# Tuning a minibinder against a Coralloluteibacterium cysteine hydrolase

The most distinctive residue of this site is a methionine on a target helix, a greasy side chain with a glutamate and an aspartate close by. The target is a cysteine hydrolase from Coralloluteibacterium, possibly one domain of it. The binder has 75 residues, arranged as an N-terminal loop and two helices.

Target sequence: MPHARIPHTALVVIDMIGDFAFPGGAALARRAQPVAHAIADLKRRLGRHGVPTIYANDNYGHWRSDFRDIVARCGGADSLGAPVVDALRPTSEDYFVIKPRHSAFYGSPLEMLLDSLDVRVLVLAGMAGDRCVLATAADAHMRGFRMLAPADCVLSESAARHRRWQAQLSDAFGTTVLRASQITPARLRRTVHEHERPALRRAPWASTES

Starting binder: EPNVNPAQFPNAAALAAHAERKIRQAEGFIREYKSLLAAAPPGSLSAQNDRKMIPVNKKERRRYRAFLRRVRRLM

A model of the two together, with the target as the first chain:
Amino acid sequence: MPHARIPHTALVVIDMIGDFAFPGGAALARRAQPVAHAIADLKRRLGRHGVPTIYANDNYGHWRSDFRDIVARCGGADSLGAPVVDALRPTSEDYFVIKPRHSAFYGSPLEMLLDSLDVRVLVLAGMAGDRCVLATAADAHMRGFRMLAPADCVLSESAARHRRWQAQLSDAFGTTVLRASQITPARLRRTVHEHERPALRRAPWASTES
Amino acid sequence: EPNVNPAQFPNAAALAAHAERKIRQAEGFIREYKSLLAAAPPGSLSAQNDRKMIPVNKKERRRYRAFLRRVRRLM
Repeated sequence: MPHARIPHTALVVIDMIGDFAFPGGAALARRAQPVAHAIADLKRRLGRHGVPTIYANDNYGHWRSDFRDIVARCGGADSLGAPVVDALRPTSEDYFVIKPRHSAFYGSPLEMLLDSLDVRVLVLAGMAGDRCVLATAADAHMRGFRMLAPADCVLSESAARHRRWQAQLSDAFGTTVLRASQITPARLRRTVHEHERPALRRAPWASTES
Repeated sequence: EPNVNPAQFPNAAALAAHAERKIRQAEGFIREYKSLLAAAPPGSLSAQNDRKMIPVNKKERRRYRAFLRRVRRLM
């Protein structure tokens, strides 16, 4: 029997498909491996409840790169990111969007996809906590989404950067920062129940229509 | 209804302009995903994603077009 579904929720995995081919990338790639496994476990748990996973990934300067090409490059034998790709490899059940900038919303169809799926609650995972994850949380907040961010599913370049994004997400962007194990079906259902998005009829300048 | 907070807009004209921008965005993504699908290896993960993303954007275009008609009645 499938588990009872959790509606209106999506897992957004930010920038985990990478080759780590930059100064300091080897060390970051090693630290990314346990984060990738935590994300993979969370994805599996939430997926049993029908929560879709959306990969929002930089194209790394390769204009209009095919999604398959990004996965192939970053998962190849010579890529420092190969173990991360192995843990998180997208499947036909997943969604994938290319983001040209830090925020997963900017210049991408992410908002259209989330609206099409009737999503209200985002679980944010990926890298970097103080860059693309932070920028995405800010944009999601301005768009009326409620966010949860499991800190063990977010990669940061340092412990100090890791602490700073957590404070900013919780203080400024209404994000619940917690551990992946605390993202339970009950918590997500409560979060969904407590969070509504406004309708046209509640605009201060609009009259009520019948 | 599309995901929009009307309270963030000062009037119906500004809200209508927003809906028009969203329609143009959706149209651009439909064109882009159709082009990507045409170039994608058949049966590939990319082709499967492109096929899913076209109706996503068509649905949002329909929702914003209907919404825009309602907003224009307030103008």

All structures and outcomes here are computed predictions, and none comes from an experiment.

## Step 1: Position 58

Substituting K to R at position 58 leaves the prediction essentially unchanged. Neither side chain makes a lasting target contact from this spot on helix 2, and the charge stays positive, so the interface has little to respond to. The starting binder remains the best design so far.

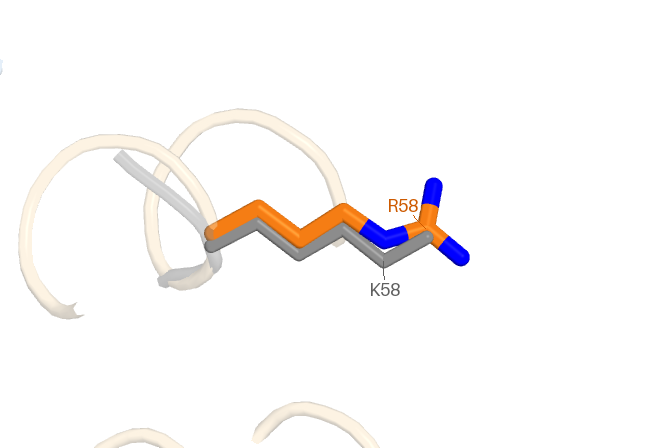
K to R at position 58, with the old side chain gray and the new one orange; target residues are blue in close-ups, but none is near enough to draw here. Throughout, dashed lines are the polar contacts of just the one model drawn; a bond that most other predictions lack is treated as absent in the text.

## Step 2: Position 63

R to Y at position 63 brings a large predicted loss. Binder R63, on helix 2, hydrogen bonds to the backbone of target D115. With tyrosine, the binder cannot be placed reliably, so there are no new contacts to inspect. A long, positive hydrogen bond donor plausibly suits this acidic neighborhood better than a rigid ring. R63 stays.

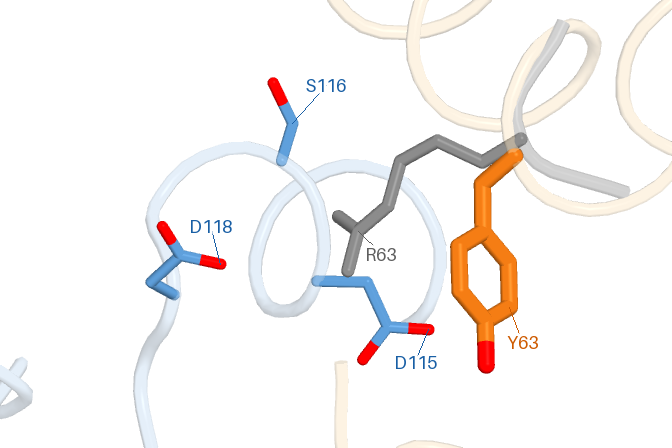
R to Y at position 63, with the variant laid onto the earlier pose beside target D115, S116 and D118.

## Step 3: Position 22

K to Q at position 22 gives a predicted gain. On helix 1, the lysine forms a salt bridge with target E111 and rests against target M112. Glutamine keeps only the M112 contact, while binder N3 picks up a backbone hydrogen bond to target D115. That bond may help, but the local contacts do not explain why giving up a salt bridge pays. Q22 is carried forward.

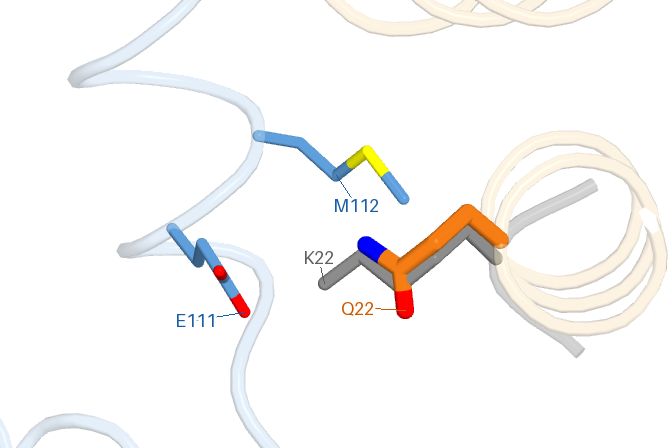
K to Q at position 22, with target E111 and M112.

## Step 4: Positions 1, 45 and 52

Together, E to N at position 1, L to D at position 45 and K to R at position 52 cause a large predicted loss. Beforehand, binder E1 only grazes target residues 197 to 200. On helix 2, binder L45 lies against target T91 and S92, while binder K52 hydrogen bonds to the target backbone at S92 and D94 and leans on Y95.

The variant has no dependable pose. Placing a charge where leucine packs is a reasonable suspect, as is disturbing the lysine's bonds, but their effects cannot be separated. All three are discarded.

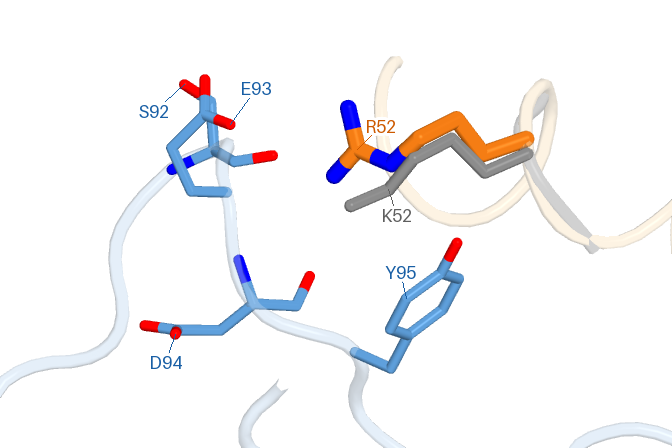
K to R at position 52, with the variant laid onto the earlier pose beside target S92, E93, D94 and Y95.

## Step 5: Position 57

With N to L at position 57, the result is a predicted gain. The asparagine on helix 2 merely brushes target P109 and M112, whereas leucine settles against M112. A nonpolar side chain is probably the better partner for methionine. Elsewhere, binder F29 reaches target G107 and binder L45 reaches target P90, although binder P6 and F67 let go of target L200 and binder Q22 leaves M112. L57 joins the best design so far.

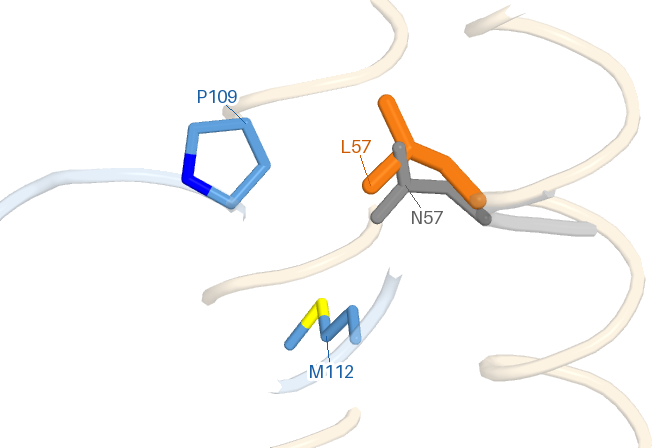
N to L at position 57, with target P109 and M112.

## Step 6: Positions 11, 32 and 60

Combining N to S at position 11, E to Q at position 32 and E to M at position 60 produces a predicted gain. In the binder's loop, S11 just skims target W205, and position 32 on helix 1 has no stable contact before or after.

On helix 2, binder E60 touches target M112 and D115, putting two negative charges close together. Methionine keeps both contacts, adds target S116 and removes that pairing. It looks like the main contributor, though this step alone cannot show it. Binder E1 also gains a backbone hydrogen bond to target R197, and binder P6 and Q22 recover their lost packing. All three substitutions are kept.

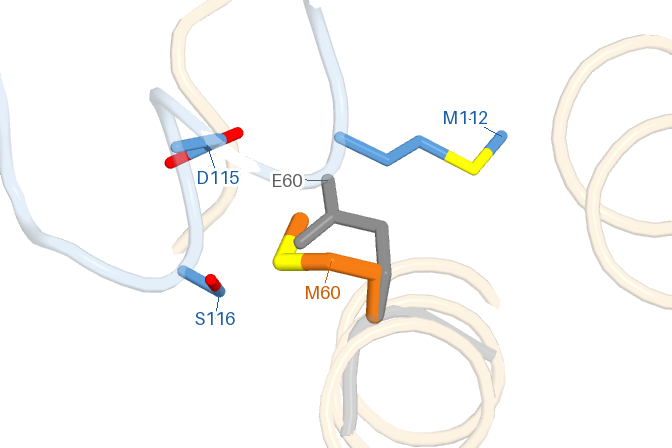
E to M at position 60, with target M112, D115 and S116.

## Step 7: Position 2

P to W at position 2 leads to a predicted loss. Proline makes only glancing contact with target D115 and R197, and tryptophan does no more with target P198 and L200. Its neighbors in the loop suffer, however: binder E1 loses its hydrogen bond to target R197, and binder N3 loses those to target D115 and R143. Proline's restricted backbone may hold the loop in shape for these bonds. P2 is retained.

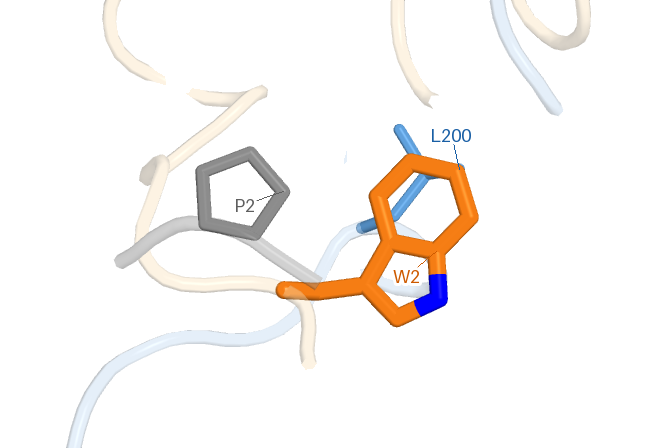
P to W at position 2, with the old binder laid onto the new pose near target L200.

## Step 8: Position 9

Changing F to V at position 9 results in a large predicted loss. Binder F9 makes a backbone hydrogen bond to target W205, while valine has no persistent contact. The pose shifts, and the same three hydrogen bonds from binder E1 and N3 disappear. Valine has the same backbone groups, so the ring likely matters indirectly, by supporting the loop's conformation. F9 stays.

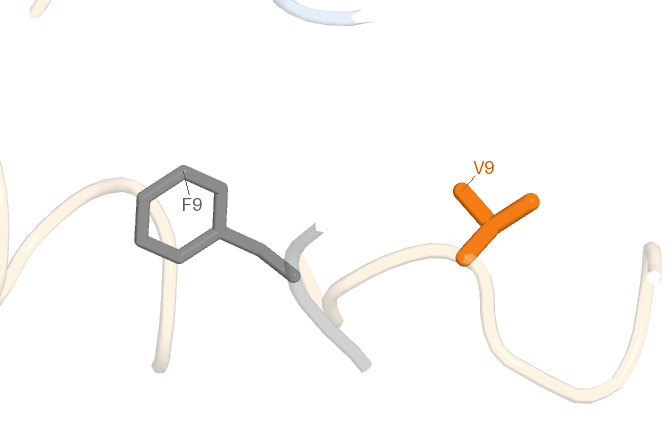
F to V at position 9, with the old binder laid onto the new pose and no target residue close enough to draw.

## Step 9: Position 29

For F to E at position 29, the predicted loss is large. From helix 1, the phenylalanine covers target G107, S108 and P109, but glutamate reaches only P109. Binder Q25 gains a hydrogen bond to the target's S108 backbone, and binder N3 loses its bond to target R143. A broad ring presumably covers these small residues better than a carboxylate, which is costly to pull out of water. The substitution is dropped.

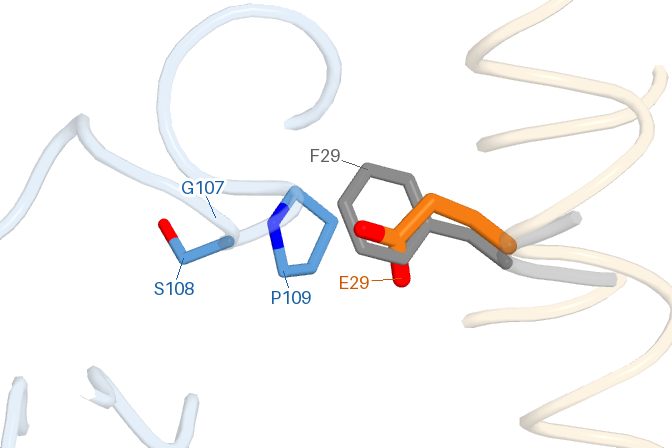
F to E at position 29, with target G107, S108 and P109.

## Step 10: Position 60

M to E at position 60, a reversal of one part of step 6, gives a predicted loss. Glutamate still touches target M112, D115 and S116, and even adds a hydrogen bond to the S116 backbone. But its charge again sits beside D115, and binder Q22 slips off target M112. This isolates methionine as the preferred residue, probably because it packs without repulsion. M60 remains.

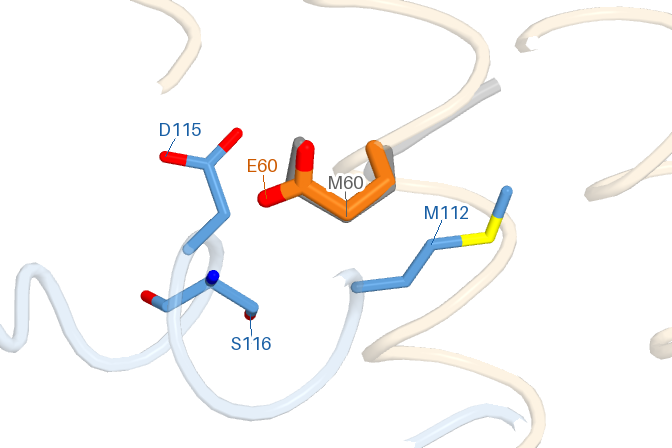
M to E at position 60, with target M112, D115 and S116.

## Step 11: Positions 29, 48 and 63

F to Y at position 29, Q to E at position 48 and R to H at position 63 add up to a predicted loss. Tyrosine stays against target S108 and P109 and hydrogen bonds to the S108 backbone, but gives up G107. Binder position 48 hardly reaches target S92 either way.

Binder R63 by now has a salt bridge with target D115 as well as its hydrogen bond, and histidine makes neither. That echoes step 2, although the tyrosine could also be responsible. None of the three is kept.

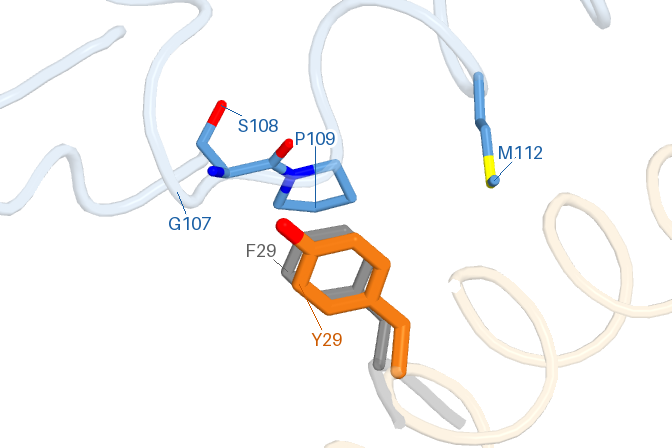
F to Y at position 29, with target G107, S108, P109 and M112.

## Step 12: Positions 57 and 63

Pairing L to E at position 57 with R to E at position 63 yields a large predicted loss. The leucine against target M112 and the arginine bonded to target D115 both become acids, and no trustworthy pose emerges. Lost nonpolar packing and repulsion from D115 are both plausible causes. The best design so far is unchanged.

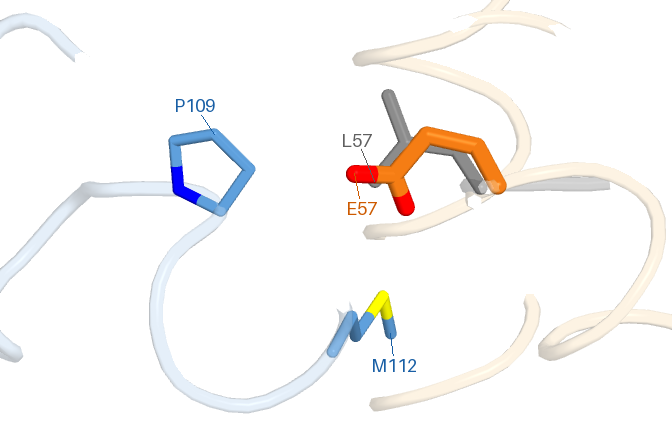
L to E at position 57, with target P109 and M112.

## Step 13: Positions 6, 29 and 67

P to I at position 6, F to M at position 29 and F to W at position 67 come out as a large predicted loss. In the loop, isoleucine keeps proline's contacts with target L200 and A203 and adds W205. Methionine holds target S108 and P109 but misses G107, and tryptophan on helix 2 meets target L200 as phenylalanine does.

Farther away, binder E1, K59 and R63 lose their hydrogen bonds to target R197, S116 and D115, respectively. The new shapes may seat the binder less well, but no single substitution can be blamed. All are set aside.

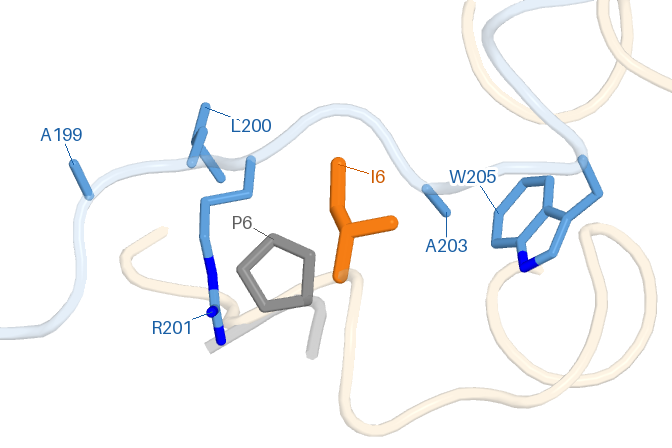
P to I at position 6, with target A199, L200, R201, A203 and W205.

## Step 14: Position 36

L to F at position 36 makes no appreciable predicted difference. This helix 1 position lies at the rim, where a faint contact with target D66 gives way to an equally faint one with target W63. Binder E1, Q22 and S46 lose contacts elsewhere without evident cost. L36 stays.

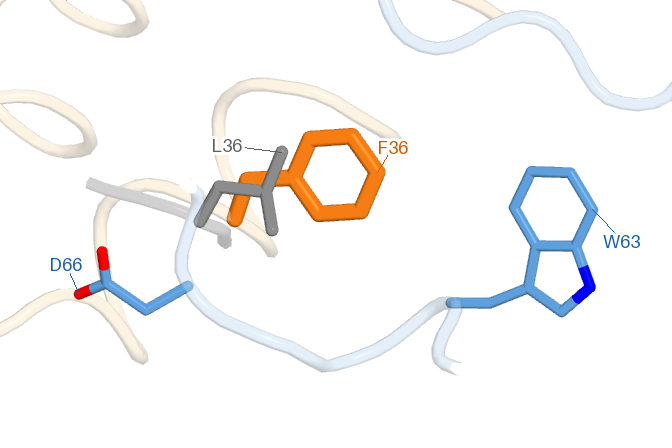
L to F at position 36, with target W63 and D66.

## Step 15: Positions 1 and 57

E to R at position 1 with L to I at position 57 registers a predicted loss. Arginine lacks the backbone hydrogen bond that binder E1 makes to target R197, and isoleucine rests on target P109 instead of M112. Binder N3 and K59 also lose their bonds to target D115 and S116. Either a positive charge near R197 or isoleucine's different branching could be the cause. Neither is adopted.

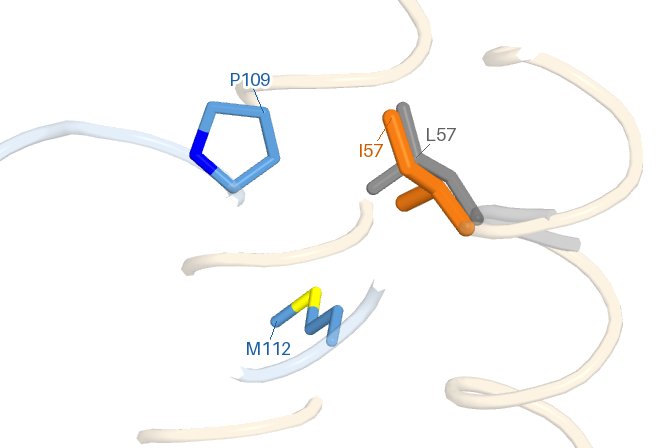
L to I at position 57, with target P109 and M112.

## Step 16: Positions 4 and 22

V to I at position 4 with Q to K at position 22 delivers a predicted gain. In the loop, valine grazes target P198 and isoleucine has no regular contact. Lysine trades glutamine's packing on target M112 for the salt bridge with target E111, while binder F29 and Y64 now close in on M112.

Since step 3 favors the opposite change at position 22, lysine is not simply better. Its value may depend on the intervening substitutions, or I4 may help indirectly. Both are carried forward.

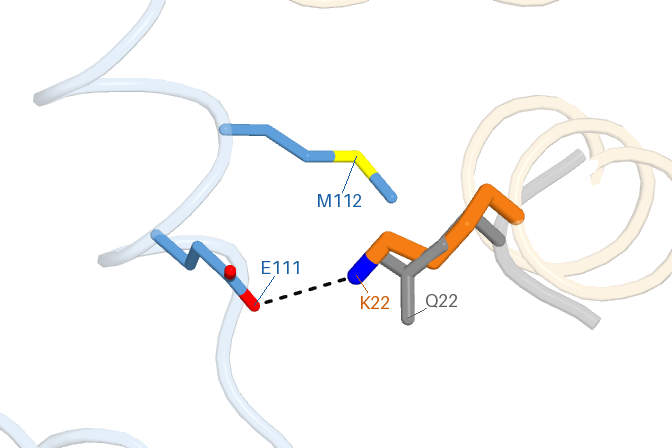
Q to K at position 22, with target E111 and M112.

## What this target wants

The overall best design comes from step 16 and is a large predicted gain over the start, with a confidently modelled interface. It carries I4, S11, Q32, L57 and M60, with position 22 back at lysine.

Final binder: EPNINPAQFPSAAALAAHAERKIRQAEGFIRQYKSLLAAAPPGSLSAQNDRKMIPVLKKMRRRYRAFLRRVRRLM

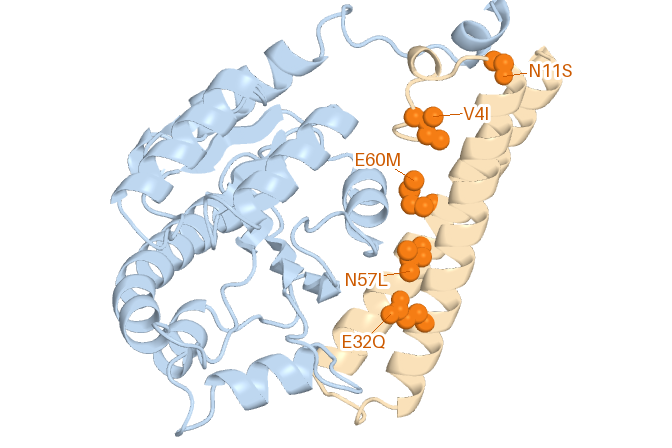
The whole final complex, with the target pale blue, the binder pale orange and side chains that differ from the start as orange spheres.

The predictions favor nonpolar cover over target P109, M112 and L113. Single substitutions support leucine over asparagine at binder position 57, methionine over glutamate at 60, and phenylalanine over glutamate at 29. Binder A26, Y33, M53, V56 and Y64 complete the patch, though none is varied here.

Around that patch, the favored design bonds polar side chains to the target backbone: binder R63 to target D115, K52 to S92 and D94, N49 to F96, and K59 to S116. Every variant that replaces R63 fares worse, and binder L45 and K52 are worth preserving, though they are only tested together. Binder position 22 accepts lysine or glutamine, apparently depending on context.

The predictions argue against acidic side chains on the nonpolar patch or beside target D115. They also favor keeping binder P2 and F9, which touch the target little but appear to shape the loop that does.